# Tuning a nanobody against an AsnC-family regulator

A histidine sits in a short loop on the surface of an AsnC-family transcriptional regulator from Loktanella, with a helix on one side and a strand on the other. This protein is our target, and the binder is a 113-residue nanobody. Every structure and binding effect here is a computer prediction, with nothing measured at the bench.

Target sequence, possibly a single domain: MTTCVFVQIRCTPGTTYDVADAIALREIHSELYSTSGDFDLLMKAYVPTDRDVGHFINESVAGIKGIERTLTTLTFKAF

Starting nanobody: DVQLVESGGGLVQPGGSLRLSCAASESDFRYLTMAWYRQGPGEQRELVAVITFRDKTRYADSVKGRFTISRDNAKNMVYLLMSNLRPEDTAVYYCNRGRGEPWGQGTQVTVSS

This is the structural model for those sequences.
């Protein structure tokens, strides 16, 4: 069982594609987009239900240079 | 949506080579990260190789030095060149967008003497 989450990622200026590339190599995401606004990337990911969501996301992106912060949005029901 | 069609599988002897192809139907192909997975009899699907939109690659330890992933953005194709094939490489091979869904039918590779 997994929970769908969306993670917005703010990157150090000039690093967005490097961050996206590192995420892609790790295969963390099901979908990954560049975005406008206060965040630079939007990632859709599935987190195992027996795992802490915050811990899982932090471990998943550990060591990727250029991430300034993340904002994780949990989902409850798809319509 | 991108539609992905795998081809190029077949029967090959140990030590042989085979090139798998993955055709994409989408014009934005050059911005996609693509991967090959395989599933052997009674096994779970496992990652084989990844190529990112910036052409960086990663390989499963079991295939490093023997398999090469590549892409041709002009033709919207991803390839997996498999060399020095072993019986344990026998599987259905799938291409996909990282961990994306849905999976296609795949292409069967059988390595047998």
């Amino acid at each position: 069982m997994t929970t769908c989450v969306f993670v917005q990622i703010r990157c150090t200026p000039g690093t967005t594609y490097d961050v996206a590339d590192a995420i892609a190599l790790r295969e963390i995401h099901s979908e990954l987009y560049s975005t406008s606004g206060d965040f630079d990337l939007l990632m859709k990911a599935y987190v195992p239900t027996d795992r802490d969501v915050g811990h899982f996301i932090n471990e998943s992106v550990a060591g990727i240079k250029g991430i300034e912060r993340t904002l994780t949005t949990l989902t409850f029901k798809a319509f | 949506d991108v539609q992905l069609v795998e081809s190029g599988g077949g029967l090959v002897q140990p030590g042989g080579s085979l090139r798998l192809s993955c055709a994409a139907s989408e014009s934005d192909f050059r911005y996609l990260t693509m991967a090959w997975y395989r599933q052997g009899p009674g096994e779970q699907r496992e990652l084989v190789a990844v190529i990112t939109f910036r052409d960086k690659t990663r390989y499963a330890d079991s295939v490093k030095g023997r398999f090469t992933i590549s892409r041709d953005n002009a033709k919207n194709m991803v390839y997996l060149l498999m060399s020095n094939l072993r019986p344990e490489d026998t599987a259905v091979y799938y291409c996909n967008r990282g961990r994306g869904e849905p999976w296609g039918q795949g292409t069967q590779v059988t390595v047998s003497s």

Residues are numbered sequentially along each chain, without an antibody numbering scheme. Each mutant is compared with the parent, meaning the best design so far. At the outset, the model cannot place the nanobody on the target with confidence.

## 1. D28N

D28N, in the binder's CDR1, leaves the prediction about level. Replacing the acid with an amide removes a negative charge, but neither version settles into a reliable pose, so there are no contacts to compare. The starting design remains the parent.

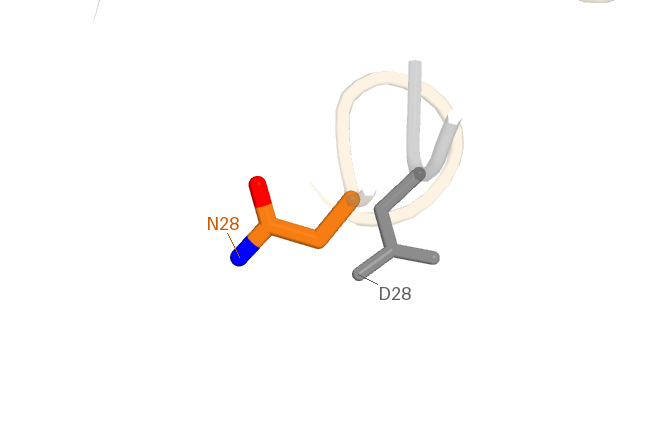
D28N, with no target residue near enough to draw; in the close-ups, the old side chain is gray, the new one orange and target residues blue. These views use one predicted model apiece and draw its polar contacts as dashes; some don't hold up in repeat predictions, and the text doesn't count them.

## 2. K56N

K56N, in CDR2, makes a better predicted binder. A definite pose emerges, in which N56 hydrogen-bonds to D21 and rests against L25 on the target helix. Lysine might seem the natural partner for an aspartate, but the shorter amide may fit the space better. This mutant becomes the parent.

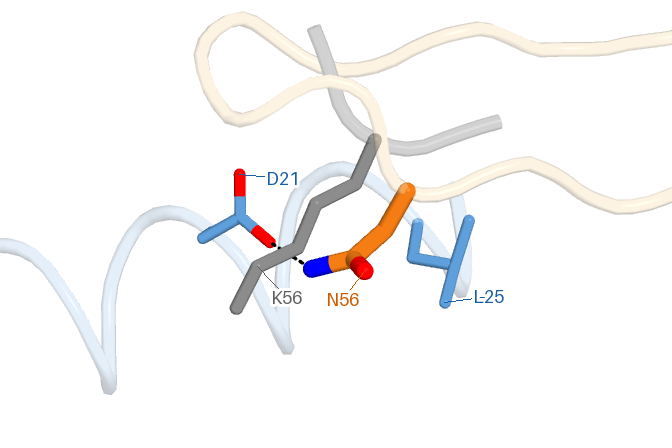
K56N beside target residues D21 and L25.

## 3. T33M

With T33M in CDR1, the modelled interaction gets stronger. Threonine touches only the target's A24, while methionine also reaches E27 and H29 in the loop. Its long, flexible side chain seems suited to bridging helix and loop. Elsewhere, the binder's Y37 now leans on E27, and its R99 forms a backbone-to-backbone hydrogen bond with H29. M33 is carried forward.

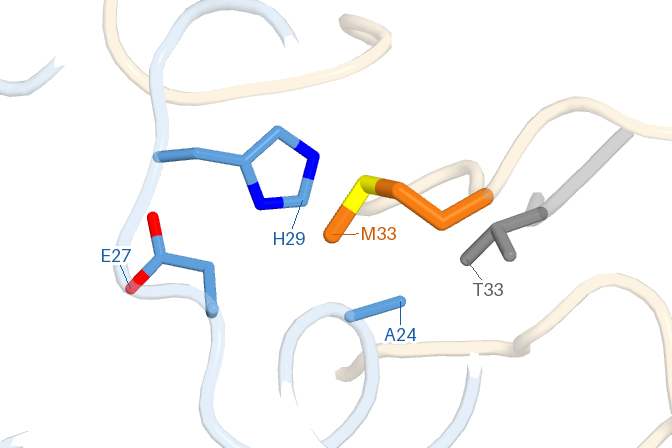
T33M with target residues A24, E27 and H29.

## 4. R99P

R99P, in CDR3, comes out far behind in the prediction. Proline still touches the target's E27, but loses arginine's salt bridge to it and the backbone bond to H29. It has neither a charge nor a backbone NH to offer. The binder's V50 and R58 also lose contacts, and its E101 ends up near the target's E31, where like charges probably repel.

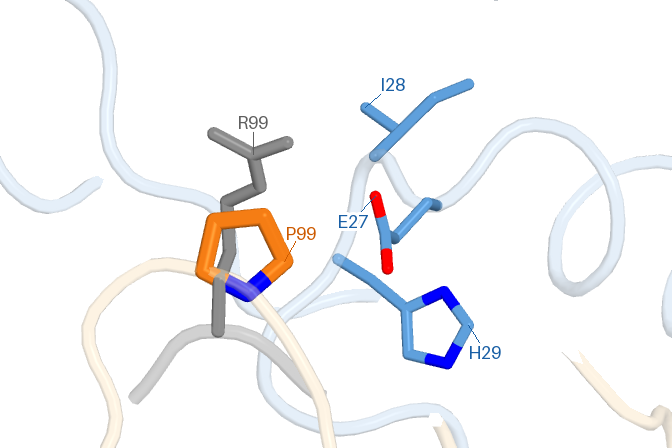
R99P with target residues E27, I28 and H29.

## 5. R99F

R99F is much less likely to bind, by the model. Arginine's hold on the target's E27 and H29 gives way to no dependable pose at all. Phenylalanine has both bulk and a backbone NH, so these alone appear insufficient here.

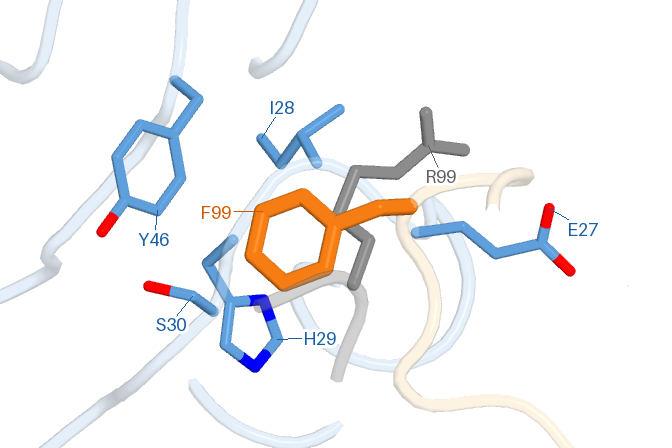
R99F with target residues E27, I28, H29, S30 and Y46.

## 6. R54V

R54V, in CDR2, gives a much poorer predicted binder. The parent's arginine lies along the target's Y17, D18 and D21, forming a salt bridge with D18 while its backbone hydrogen-bonds to D21. With valine, the pose becomes uncertain. A short, branched side chain probably cannot cover this stretch of helix.

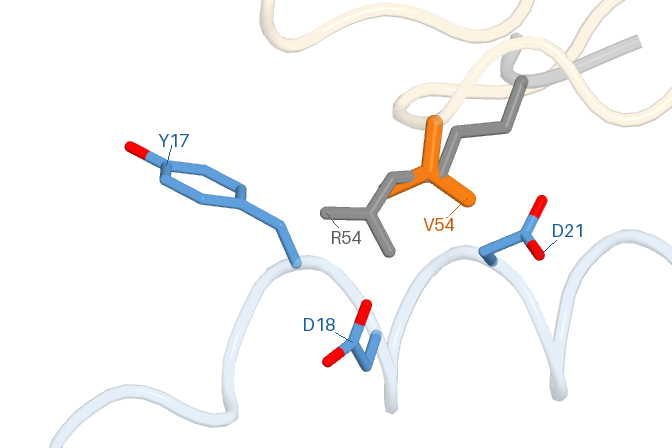
R54V with target residues Y17, D18 and D21.

## 7. R58W

The modelled interaction gets much weaker with R58W, also in CDR2. Arginine lies against the target's L25 and R26 and hydrogen-bonds to the backbone of both, a good use for its donors at the end of a helix. The tryptophan mutant has no convincing placement, perhaps because a rigid ring cannot reproduce those bonds.

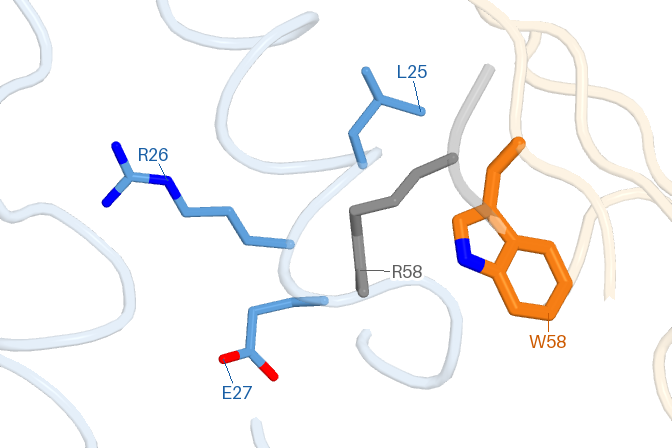
R58W with target residues L25, R26 and E27.

## 8. R54S

R54S falls far behind the parent in the prediction. Arginine's contacts with the target's Y17, D18 and D21 are again replaced by an unresolved pose. Small and polar does no better than small and hydrophobic, which points to a need for length, charge or both.

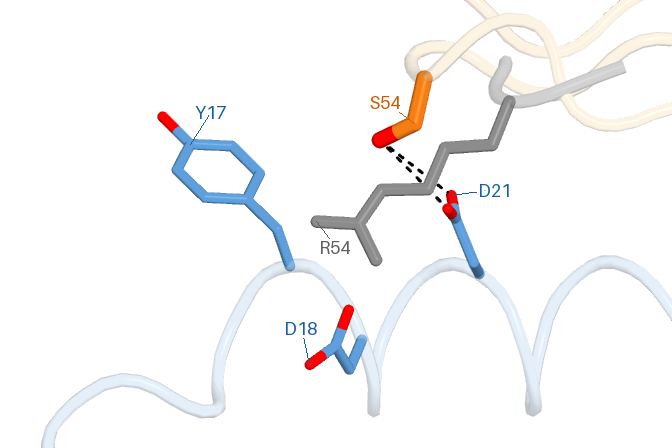
R54S with target residues Y17, D18 and D21.

## 9. R99S

R99S is a far poorer predicted binder, and the model cannot settle on a complex. Serine is unlikely to crowd the target loop, so the simplest reading is that arginine's long reach and salt bridge to E27 are missed.

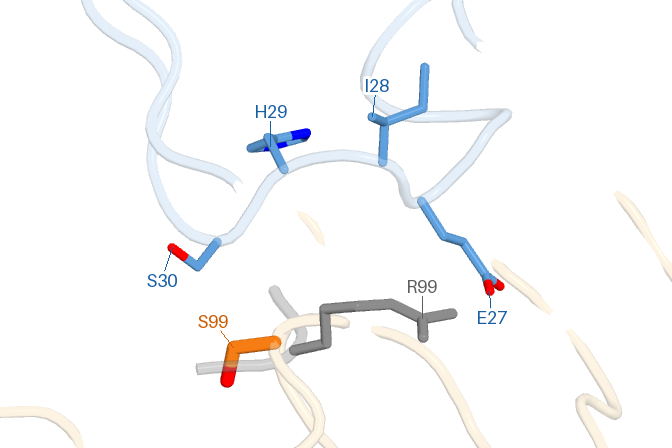
R99S with target residues E27, I28, H29 and S30.

## 10. T52H

T52H, in CDR2, makes binding much less likely, by the model. Threonine nestles among the target's D21, A24 and L25 and hydrogen-bonds to D21. Histidine yields no trustworthy pose. It can form hydrogen bonds too, but its ring is probably too large for a spot so close to the helix.

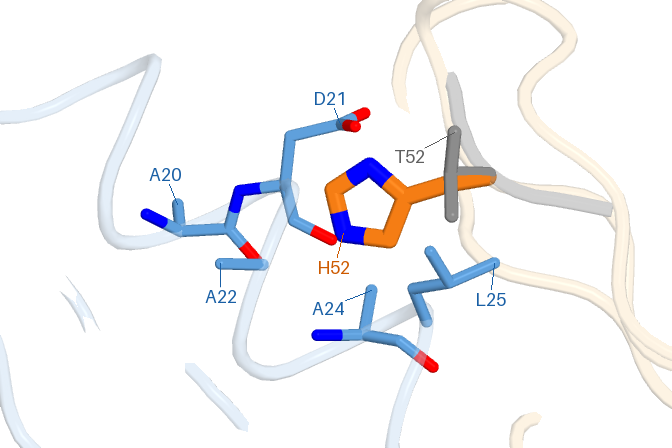
T52H laid onto the parent's pose, with target residues A20, D21, A22, A24 and L25.

## 11. R54M and E101R

Together, R54M in CDR2 and E101R in CDR3 come out ahead in the prediction. M54 gives up the salt bridge to the target's D18, but keeps the packing against Y17 and D21 and the backbone bond to D21.

Where E101 has no lasting contact, R101 forms a salt bridge with the target's E31 and a hydrogen bond to the backbone of S30. The backbone of the binder's R99 now bonds to S30 as well. The charge reversal suits this acidic patch, though this mutant alone cannot apportion the credit. Both substitutions enter the parent.

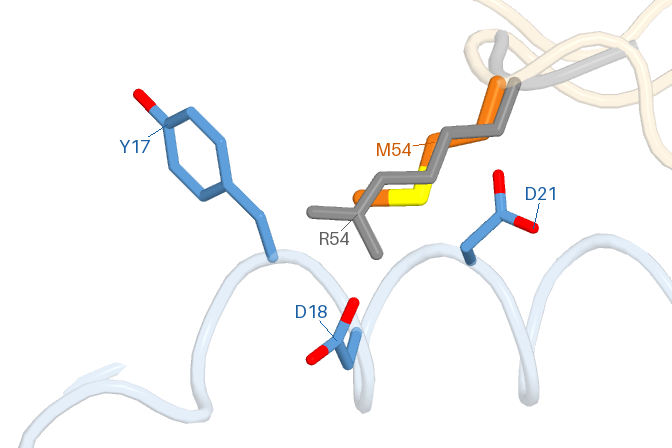
R54M with target residues Y17, D18 and D21.

## 12. G100F

G100F, in CDR3, is about as likely to bind as the parent, by the model. Glycine only grazes the target's S30 and Y46, whereas phenylalanine presses against both. However, the binder's R99 loses its backbone bonds to H29 and S30, and R101 loses its salt bridge to E31. The gains and losses seem to cancel, and G100 stays.

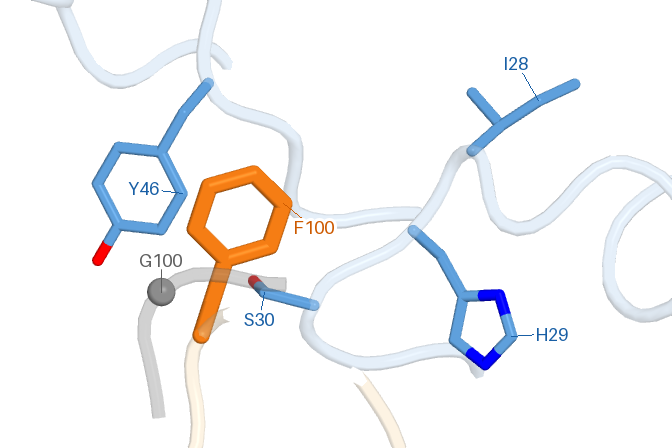
G100F with target residues I28, H29, S30 and Y46.

## 13. R99P in the current parent

R99P, now alongside M54 and R101, makes the modelled interaction weaker. Proline fits against the target's E27, I28 and H29 and keeps the backbone bond to S30. It forfeits the salt bridge and hydrogen bond to E27, along with the backbone bond to H29. The setback is milder than before, possibly because R101 helps hold CDR3 in place.

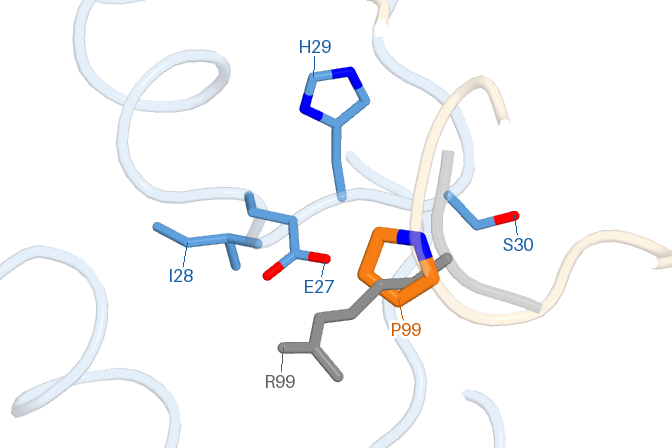
R99P with target residues E27, I28, H29 and S30.

## 14. R58K

R58K is a poorer predicted binder. Lysine preserves the packing and backbone hydrogen bond at the target's L25, but loses both at R26. Since the charge is unchanged, the likely difference is arginine's broad guanidinium group, which can span neighbouring carbonyls.

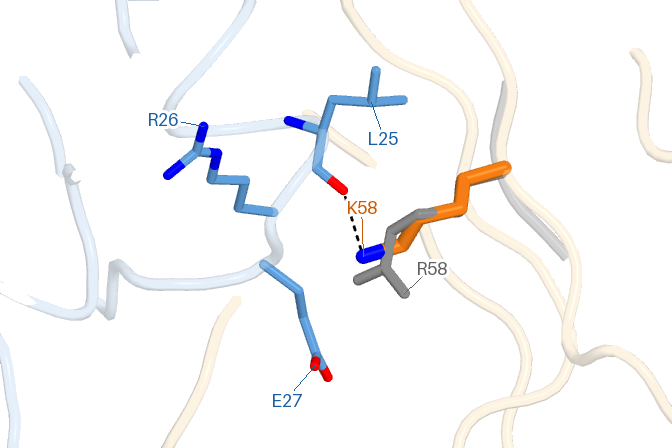
R58K with target residues L25, R26 and E27.

## 15. F53L

F53L, in CDR2, ends up far behind in the prediction. Phenylalanine covers the target's Y17, A20 and D21, while leucine merely brushes D21. Hydrophobicity alone seems insufficient: the wide, flat ring probably fills the space that little A20 leaves open.

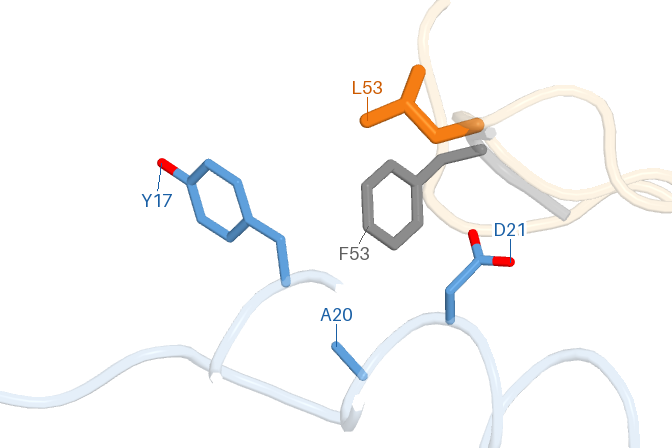
F53L with target residues Y17, A20 and D21.

## 16. R101Q

R101Q greatly weakens the modelled interaction. Arginine's bonds to the target's S30 and E31 disappear, and glutamine finds no steady partner. The binder's R99 also loosens its grip on E27, and R58 slips off R26. This suggests that position 101 needs a long, positive side chain, and that simply lacking an acid is not enough.

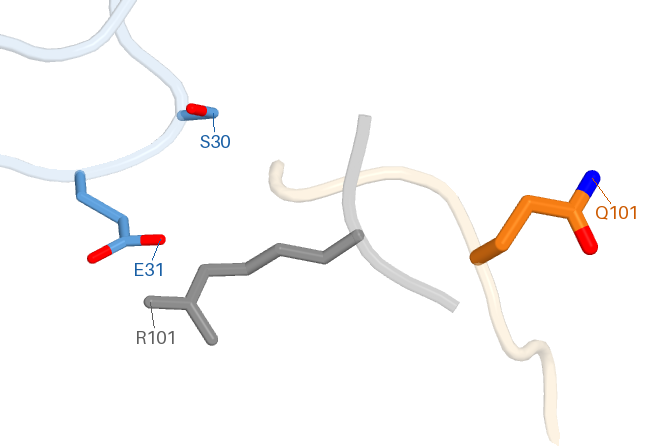
R101Q with target residues S30 and E31.

## 17. R99G and R101E

Combining R99G with R101E gives a much poorer predicted binder, with no credible pose. The arginines that pair with the target's E27 and E31 are both gone, and an acid returns to position 101. Either substitution could contribute, and their effects cannot be separated here.

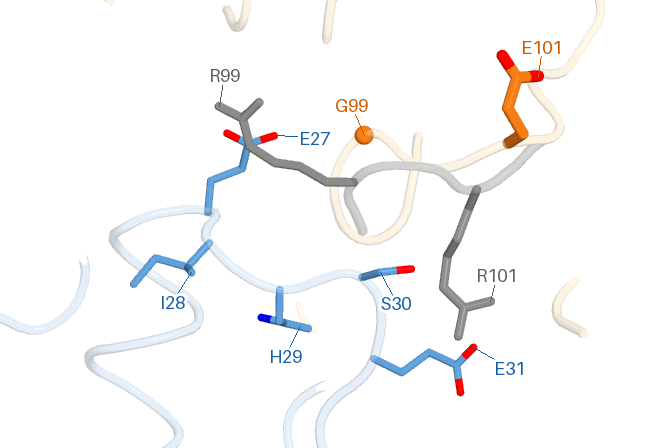
R99G and R101E laid onto the parent's pose, with target residues E27, I28, H29, S30 and E31.

## 18. M54R

M54R is more likely to bind, by the model. Arginine keeps methionine's contacts with the target's Y17 and D21 and restores the salt bridge to D18. Across the residues tried here, length seems to support packing, with charge adding a further benefit.

This mutant becomes the parent. It differs from mutant 3 only by E101R, so that substitution accounts for the gain in mutant 11.

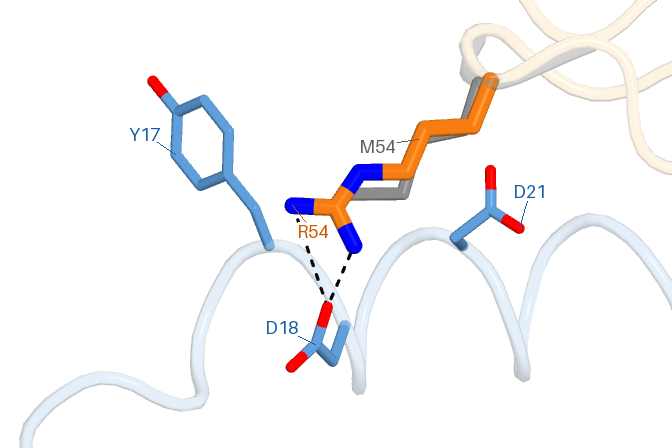
M54R with target residues Y17, D18 and D21.

## 19. G98S

G98S, in CDR3, comes out far behind in the prediction. Glycine only skims the target's H29 and S30, while serine sits against S30 and hydrogen-bonds to its backbone. Yet the binder's M33 loses touch with E27 and H29, and V50 with E27. Even a small side chain may shift the nanobody enough to undo packing elsewhere, so G98 stays.

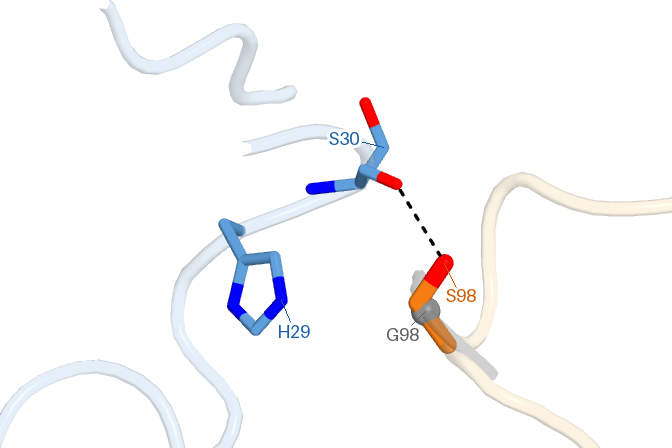
G98S with target residues H29 and S30.

## What this target wants from a binder

The best design is mutant 18, which carries T33M, K56N and E101R. It is a far better predicted binder than the start, and its modelled interface is confident.

Final nanobody: DVQLVESGGGLVQPGGSLRLSCAASESDFRYLMMAWYRQGPGEQRELVAVITFRDNTRYADSVKGRFTISRDNAKNMVYLLMSNLRPEDTAVYYCNRGRGRPWGQGTQVTVSS

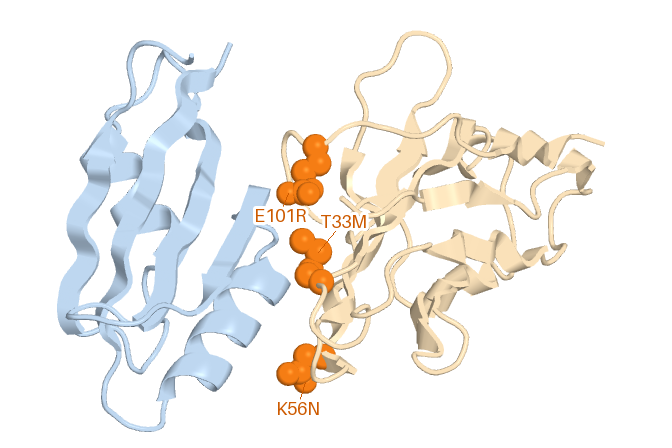
The final complex, with the target pale blue, the binder pale orange and side chains that differ from the start as orange spheres.

Along the target helix, the predictions favor a closely fitted CDR2. It has compact polar residues, T52 and N56, to hydrogen-bond with D21, and an aromatic F53 over Y17 and A20. R54 reaches the acidic D18, while R58 bonds to the backbone of L25 and R26.

At the target loop and strand, they favor a long, flexible M33 spanning A24, E27 and H29, with the binder's R99 and R101 paired to E27 and E31. The binder's Y37, L47 and V50 also surround E27, although none was varied.

The model disfavors replacing any of these four arginines, even with lysine at 58, and also a ring at 52, leucine at 53 or serine for glycine at 98. Extra bulk at 100 brings no net gain. A new contact appears to help most when the surrounding ones survive it.